Target, putative septation protein SpoVG: MEITDVRIYLRDNEKLKAFVTVTFDDDFVVRGMKVIDGNKGRFVAMPSRRRNDGTFQDIAHPINNDMREYIEEKVFKAYDEAVEKRKEELESETAAGPTAAEDAEEEEETEGIEETE

Starting antibody Fv, with each chain numbered sequentially: VH: QVQLQQSGPRLVRPSQTLSLTCAISGDSISSSGYLWSWIRQSPSRGLEWLGRTFDDFGDFNDYAVSVKSRITVNPDTSRNQFTLQLNSVTPEDTALYYCARRIEHTDTLDIWGQGTLVTVSS VL: QSALTQPASVSGSPGQSITISCTGTSSVIENTKYFSWYQQHPDKAPKVLLYEVSKRASGVSSRFSGSKSGNTASLTISGLQAEDQADYHCSSIRYGFRIVFGGGTKLTVL

Predicted starting complex, target first:
């Protein structure tokens, strides 16, 4: 089972850095992964749902450390590339004289993000 | 077959709110893997993507920087439609407005509405 | 200013091949697969021709092909026909989610 695509949706937020969509084997998509800048460093949060007792349960997750590390490696690589691409786009726009509005990012409220370290 | 039907006023006065509706038939607005978008076209700016519906995971918005302070795109699941609201319009907002279905995985706009020419004039 | 630049017009004769170019930065051309071409006939909505640079949408003739090299993407139409007379728009993604379009190219078949 191989990751064949990673989509990064950058956020201008101190903790929630991106929403992530991952495609496996060109056939299966998992949405709702997140890049989180946690107190102990960055990590990839899995999509989760809220249970009736108020706790959260991952609805998709790796079942071994090798798969978890593989997912994190691919997601962080894609995230870092997206950050560099955004910097290049902003620099190119500034050199061409873009408006400041194109540089602005929306602030977003984070919903119940849990650290799972 | 999926079809998108647009409705709304064709004349709006400056400073007012432009409001358009896109009704979806042959598919559900809640179907996975699709996003529902607004695009406009004018001679001076060509095609201009304006924004899309919210993400399933909350209040995630995706709007063009040029309009993000004035735009709202809202789904209406009970009527199987989505709307565009553009506040504080000026004559520069005069354009042919389209709604379209966006395939998330390819970022293509594969199905379009018929278009609504909106004139902003006093 | 558009992040994608196209020639305003191109022309060709029936049976010829023509190429429409679209140039931009590395982030919108070279370093992304999310690049598409749309065809738009007068008074009609655009129709997707190609996605992921070179993949044809359903029902699109094999006369339409796409490629890219560096920061230039190209749409090639072989065996040019009168019905190919239309506007052609390239598109890409900025910031991972915003669709951007080129200024469009008017193709005239003489």
């Amino acid at each position: 089972m191989e990751i064949t695509d990673v989509r990064i949706y950058l956020r201008d937020n101190e903790k929630l850095k991106a929403f992530v969509t991952v495609t496996f084997d060109d056939d299966f998509v998992v949405r709702g992964m997140k890049v989180i800048d946690g107190n102990k460093g960055r990590f990839v949060a899995m999509p989760s749902r809220r249970r009736n007792d108020g706790t959260f349960q991952d609805i998709a997750h790796p079942i071994n450390n090798d798969m978890r590390e593989y997912i994190e490696e691919k997601v962080f690589k894609a995230y870092d590339e997206a950050v560099e691409k955004r910097k290049e786009e902003l620099e190119s726009e500034t050199a061409a004289g873009p408006t400041a509005a194109e540089d602005a990012e929306e602030e977003e409220e984070t919903e119940g993000i849990e650290e799972t370290e | 077959q999926v079809q998108l039907q647009q409705s709304g006023p064709r004349l709006v006065r400056p400073s007012q709110t432009l409001s358009l509706t896109c009704a979806i038939s042959g598919d559900s607005i809640s179907s996975s893997g699709y996003l529902w978008s607004w695009i406009r076209q004018s001679p001076s700016r060509g095609l201009e993507w304006l924004g899309r519906t919210f993400d399933d995971f909350g209040d995630f918005n995706d709007y063009a920087v040029s309009v993000k302070s004035r735009i709202t795109v809202n789904p209406d699941t009970s009527r199987n439609q989505f709307t565009l609201q553009l506040n504080s319009v000026t004559p520069e907002d005069t354009a042919l407005y389209y709604c379209a279905r966006r395939i998330e995985h390819t970022d293509t706009l594969d199905i379009w509405g018929q278009g609504t020419l909106v004139t902003v004039s006093s | 200013q558009s992040a994608l630049t196209q020639p305003a017009s191109v022309s060709g004769s029936p049976g010829q091949s023509i190429t429409i170019s679209c140039t931009g930065t590395s982030s919108v051309i070279e370093n992304t697969k999310y690049f598409s071409w749309y065809q738009q006939h007068p008074d009609k909505a655009p129709k997707v021709l190609l996605y992921e640079v070179s993949k044809r949408a359903s029902g699109v003739s094999s006369r339409f092909s796409g490629s890219k090299s560096g920061n230039t993407a190209s749409l090639t139409i072989s065996g040019l026909q009168a019905e190919d007379q239309a506007d052609y728009h390239c598109s890409s993604i900025r910031y991972g989610f915003r669709i951007v379009f080129g200024g469009g190219t008017k193709l005239t078949v003489l």

All structures and binding effects described here are predicted by computation, and none has been measured.

## Design 1: heavy D55R and F60L

Consider heavy D55R with heavy F60L, a pair that tends to leave predicted binding alone. Heavy D55 gives up its salt bridge to target R31. Heavy F60 rests against target Y9 and R11, whereas the smaller leucine only grazes target R11 and E106. The parent sequence, meaning the best so far, is unchanged.

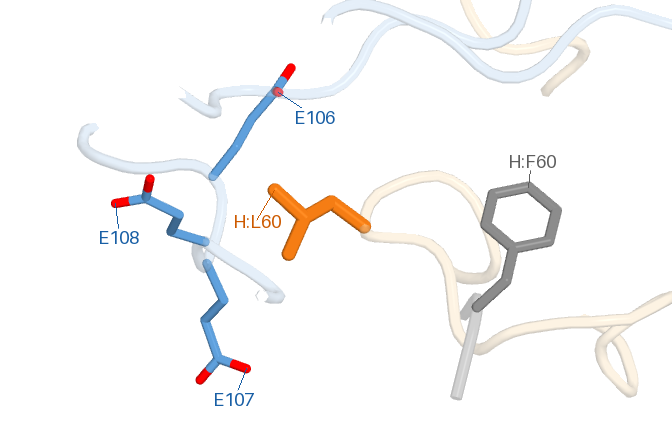
Heavy F60L near target E106, E107 and E108, with the old binder overlaid on the new pose, the old side chain gray, the new one orange and target residues blue. Here and below, any dashes link polar atoms that lie close in one sampled model; a bond that most other predictions lack is treated as absent in the text.

## Design 2: heavy D107W, light S27N

With heavy D107W and light S27N, the binder likely ranks below the parent sequence, and neither mutation is kept. In the parent, heavy D107 pairs with target R7, and light S27 hydrogen-bonds to K85 and E89 on a target helix. The variant cannot be placed reliably. Losing the charge pair is a plausible cause, but either mutation could be responsible.

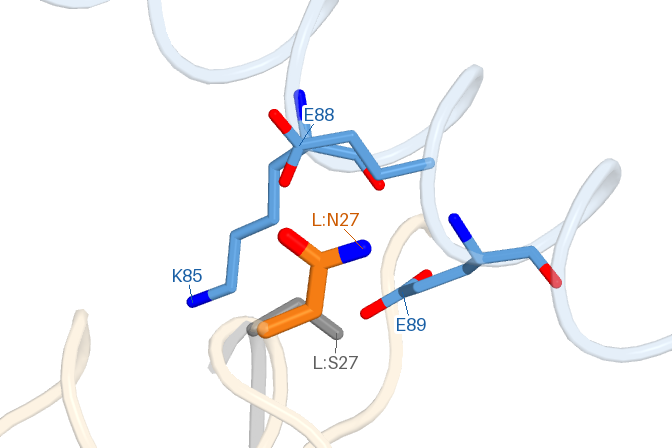
Light S27N overlaid on the parent's pose, beside target K85, E88 and E89.

## Design 3: heavy E104D, light Y34D and F97L

Heavy E104D, light Y34D and light F97L are together flagged for lower predicted affinity and are dropped. In the parent sequence, heavy E104 bonds to target R7, Y9 and R31, light Y34 meets target D5 and R7, and light F97 lies against target Y9. No dependable pose emerges, so explanations are tentative: heavy D104 may be too short, and light D34 may repel target D5.

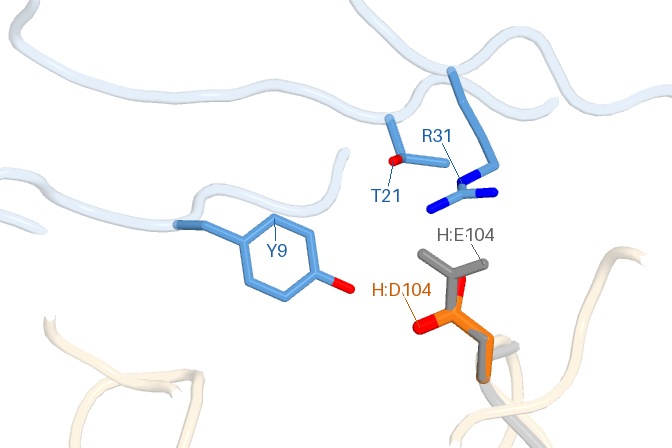
Heavy E104D overlaid on the parent's pose, with target Y9, T21 and R31.

## Design 4: heavy D55E and D107Y

The predicted affinity class for heavy D55E with heavy D107Y is compromised, so the parent sequence stands. The original aspartates pair with target R31 and R7, respectively, while the variant's placement is uncertain. Glutamate preserves the charge and tyrosine removes it, which suggests, as in design 2, that heavy 107 benefits from an acid.

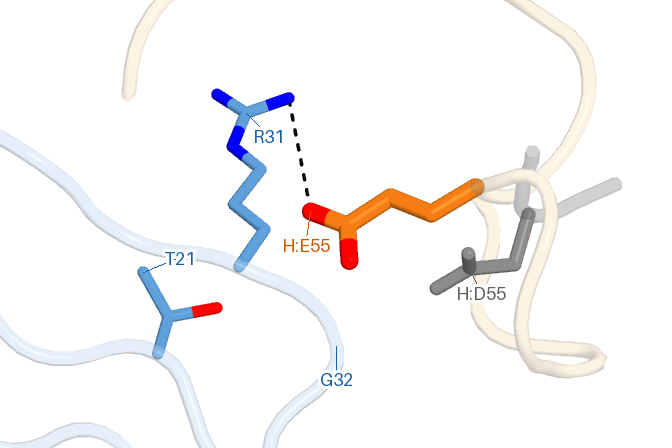
Heavy D55E with target T21, R31 and G32.

## Design 5: light I93V

If light I93V were made, predicted binding would probably be untouched. Isoleucine only brushes target R7 and E89, and valine still brushes R7, so the missing carbon appears to contribute little. The mutation is not carried forward.

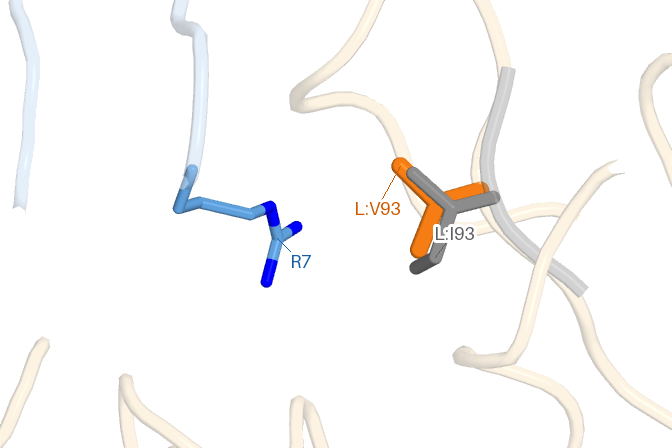
Light I93V beside target R7.

## Design 6: heavy F60I, light R94G

The model output for heavy F60I with light R94G is improved binding, and this becomes the parent sequence. Heavy I60 stays against target R11 and exchanges target Y9 for F19, a suitable nonpolar partner. Light G94 loses the arginine's salt bridge to target E93, but in the shifted pose its neighbours, light I93 and Y95, engage target K85. Glycine may let the loop settle against the helix, though neither mutation can be credited alone.

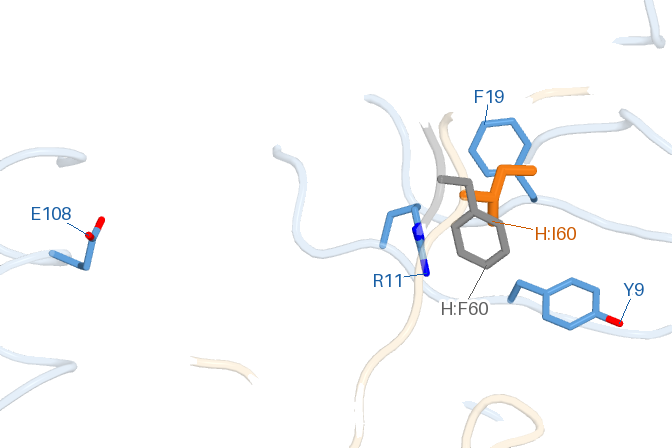
Heavy F60I among target Y9, R11, F19 and E108.

## Design 7: heavy D55V

Consider heavy D55V, which tends to improve predicted binding and joins the parent sequence. The salt bridge to target R31 disappears, valine finds no lasting partner, and the pose moves. That bridge appears dispensable, consistent with design 1, but the contacts do not explain the gain.

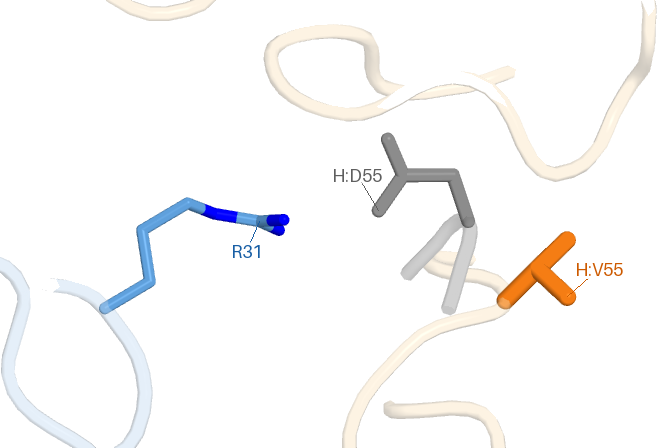
Heavy D55V beside target R31.

## Design 8: light F97W

With light F97W, the binder is expected to rank below the parent sequence, so phenylalanine stays. Tryptophan still covers target R7 and Y9 and adds a hydrogen bond to the backbone of target I8. However, the binder shifts, and heavy E104 loses its packing against target R7 and its hydrogen bond to target T21. The larger ring may cost more nearby than it gains locally.

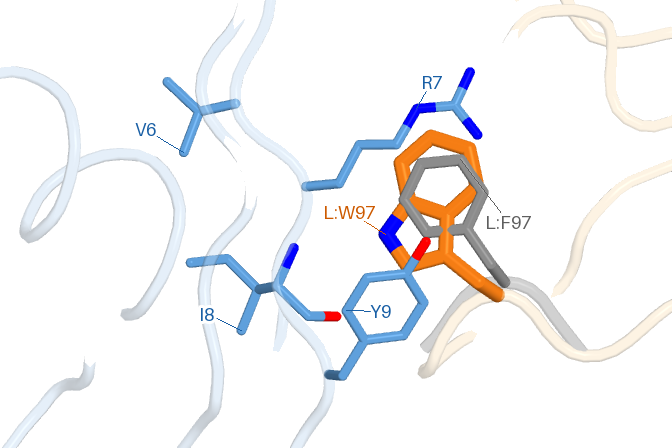
Light F97W with target V6, R7, I8 and Y9, the old binder overlaid on the new pose.

## Design 9: heavy R102E

For heavy R102E, the predicted affinity flag is flat, and the mutation is not adopted. Heavy R102 sits near the similarly positive target R7. Glutamate removes that repulsion but forms no stable contact, and any benefit may be offset as the pose adjusts and light S27 loses its hydrogen bond to target E89.

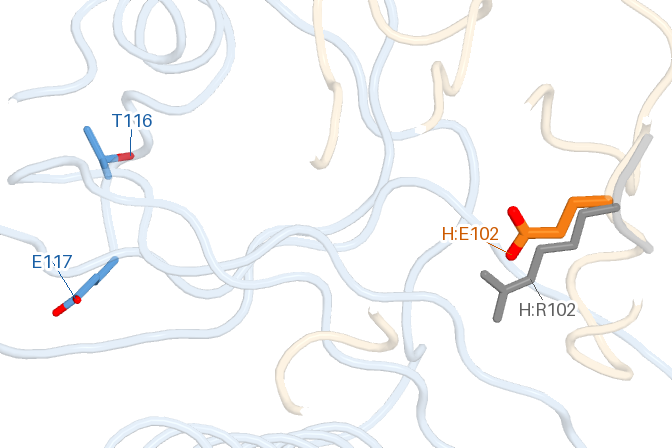
Heavy R102E with target T116 and E117.

## Design 10: light G94R, F97N and I99L

Light G94R, F97N and I99L together fall in the compromised class for predicted affinity, and none is kept. Light R94 gains salt bridges to target E89 and E93. Light N97 retains target Y9 and bonds to the target I8 backbone but no longer covers target R7, while light 99 has no steady partner either way. The added polar contacts apparently fail to offset lost aromatic packing or loop flexibility.

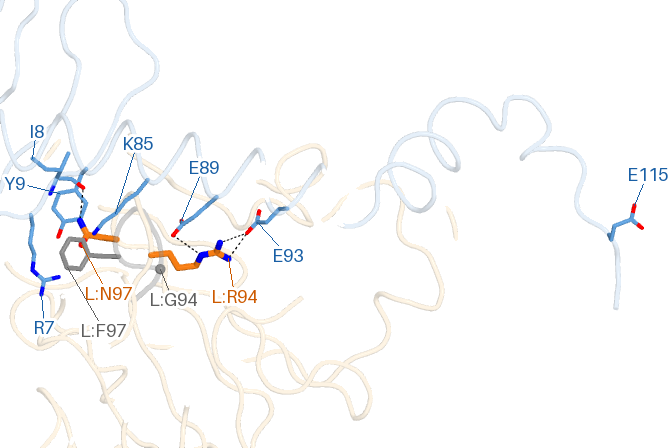
Light F97N and G94R with target R7, I8, Y9, K85, E89 and E93.

## Design 11: heavy R102S, light Y34W and G96N

If heavy R102S, light Y34W and light G96N were made, predicted binding would be greatly improved, so all three enter the parent sequence. Where glycine only skims target I8 and Y9, light N96 fits against target Y9 and L10 and hydrogen-bonds to the L10 backbone. Light W34 trades a hydrogen bond to target D5 for packing across target D5 and R7. Heavy S102 removes the positive charge near target R7. Since heavy R102E did that without benefit, the light mutations seem likelier contributors, although none is isolated here.

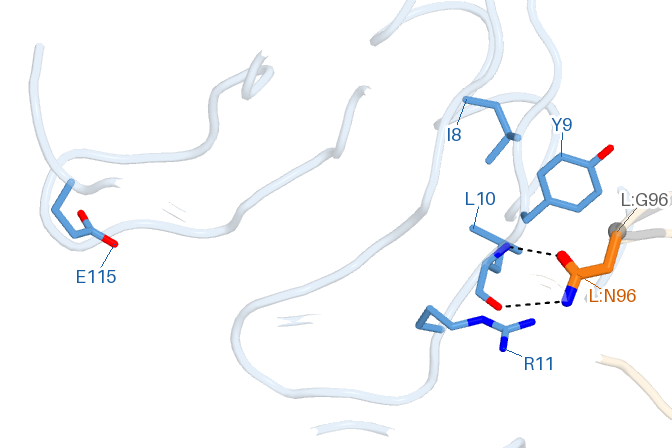
Light G96N beside target I8, Y9, L10 and R11.

## Design 12: light N96F

The model output for light N96F is severely impaired binding, and asparagine is retained. The hydrogen bond to target L10 is lost, and the binder adopts a different pose with phenylalanine against target A82, K85 and R86. This suggests that a compact side chain able to bond to the strand's backbone suits the site much better than a bulky nonpolar ring.

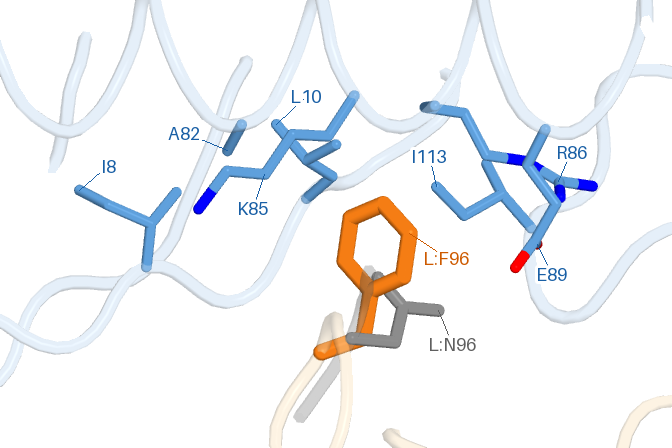
Light N96F with target I8, L10, A82, K85 and R86.

## Design 13: heavy D59L, light W34D and F97D

Consider heavy D59L with light W34D and F97D, which sharply worsen predicted binding and are discarded. In the parent sequence, heavy D59 forms a salt bridge with target R11, and the light aromatic rings cover target D5, R7 and Y9. The variant has no reliable placement. Losing both the charge pair and the rings probably hurts, but their shares cannot be separated.

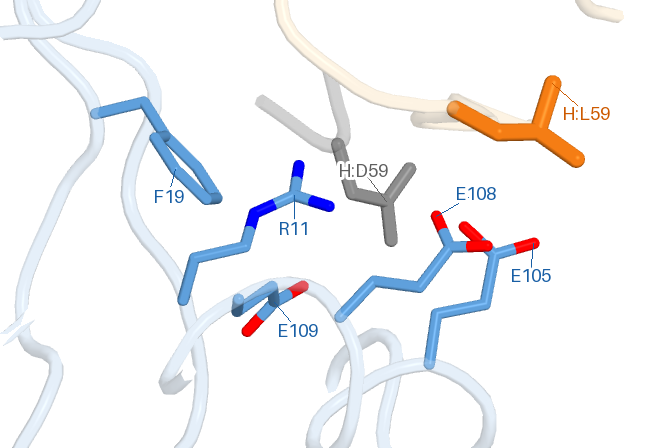
Heavy D59L overlaid on the parent's pose, near target R11, F19 and E105.

## Design 14: heavy R52Y and F54W, light F97Q

With heavy R52Y, heavy F54W and light F97Q, the binder likely ranks below the parent sequence, which stays in place. Heavy 52 still only grazes target Y9, heavy W54 adds target Y9 to its contact with R31, and light Q97 keeps target R7 and Y9. The decline may reflect the missing ring at light 97, or heavy E104 losing its salt bridge to target R31 as the pose moves.

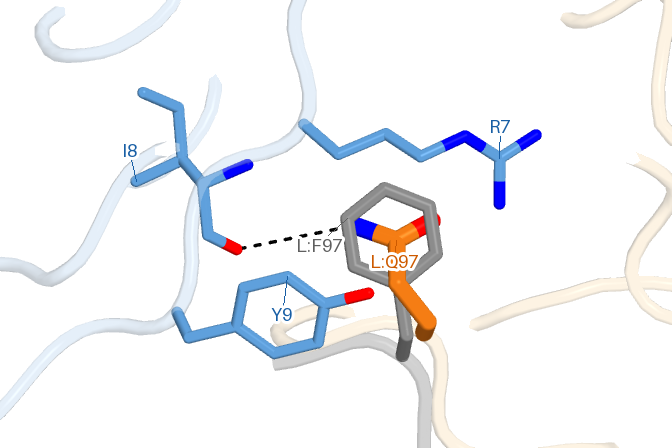
Light F97Q beside target R7, I8 and Y9.

## Design 15: heavy D56N and I60L

Predicted affinity for heavy D56N with heavy I60L is flagged as flat, and neither is carried forward. Heavy 56 loses only a marginal contact with target R31. Leucine at heavy 60 meets target Y9 and F19 as isoleucine does, suggesting that either aliphatic side chain suits this aromatic patch.

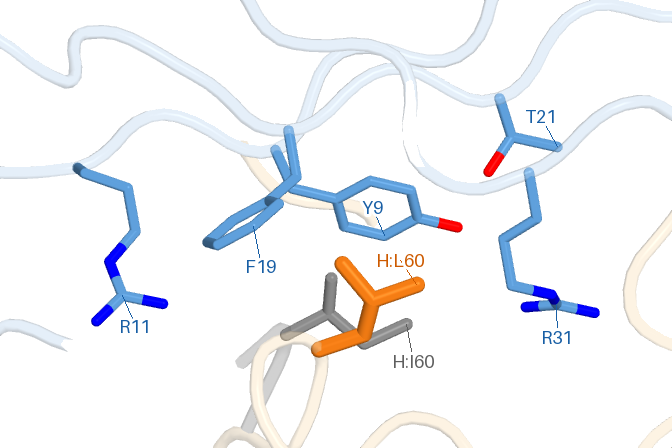
Heavy I60L among target Y9, R11 and F19.

## Design 16: heavy I60F, light W34Y and I93V

The computed affinity class for heavy I60F with light W34Y and I93V is compromised, leaving the parent sequence unchanged. Heavy F60 adds target R11 to its contacts, but light Y34 only skims target D5 and R7, and light V93 lacks the backbone hydrogen bond to target K85. Looser light-chain contact could explain the decline, though heavy F60 may also contribute.

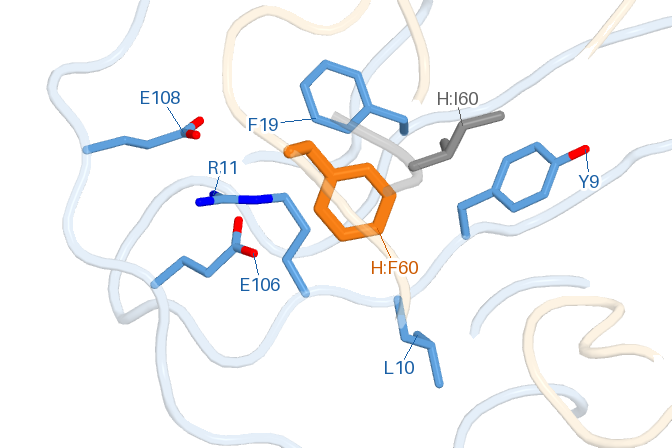
Heavy I60F with target Y9, R11 and F19, the old binder overlaid on the new pose.

## Design 17: heavy E104R, light S27V

If heavy E104R and light S27V were made, predicted binding would be severely compromised, so neither is kept. Heavy R104 retains the backbone bond to target R7, but loses the hydrogen bonds to target Y9 and T21 and faces target R31 with a like charge. Light V27 swaps a backbone hydrogen bond to target K85 for packing along the helix. The charge reversal is the likelier cause, although it is not tested alone.

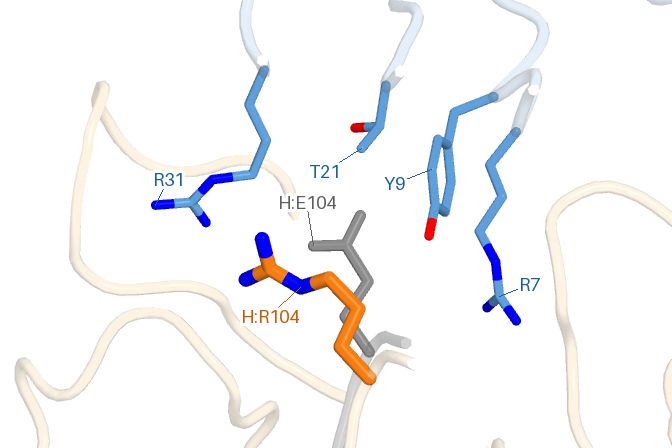
Heavy E104R among target R7, Y9, T21 and R31.

## What SpoVG wants from a binder

Design 11 is the best overall and is predicted to bind far better than the start, with a confidently modelled interface. It carries heavy D55V, F60I and R102S and light Y34W, R94G and G96N.

Final sequence: VH: QVQLQQSGPRLVRPSQTLSLTCAISGDSISSSGYLWSWIRQSPSRGLEWLGRTFVDFGDINDYAVSVKSRITVNPDTSRNQFTLQLNSVTPEDTALYYCARSIEHTDTLDIWGQGTLVTVSS VL: QSALTQPASVSGSPGQSITISCTGTSSVIENTKWFSWYQQHPDKAPKVLLYEVSKRASGVSSRFSGSKSGNTASLTISGLQAEDQADYHCSSIGYNFRIVFGGGTKLTVL

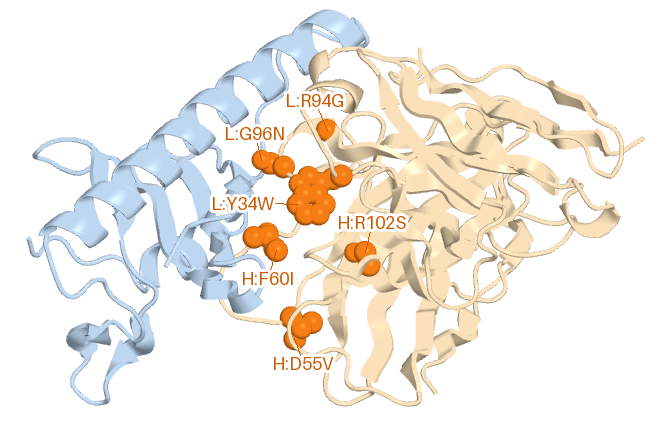
The final complex, with the target pale blue, the binder pale orange and side chains that differ from the start as orange spheres.

The predictions favor acids facing the target's arginines: heavy D107 at R7, heavy D59 at R11, and heavy E104 at R31, where it also bonds to target Y9 and T21. They favor light W34 and F97 over target D5, R7 and Y9, a compact amide at light 96 for the target L10 backbone, and isoleucine or leucine at heavy 60 against target Y9 and F19. Light S27, I93 and Y95 hold the target helix, with glycine at light 94.

Single mutations support valine over aspartate at heavy 55 and argue against tryptophan at light 97 or phenylalanine at light 96. Combined mutations argue, less directly, against removing the acids at heavy 59, 104 and 107 or replacing the rings at light 34 and 97 with small polar residues. An extra salt bridge or hydrogen bond does not by itself ensure better predicted binding.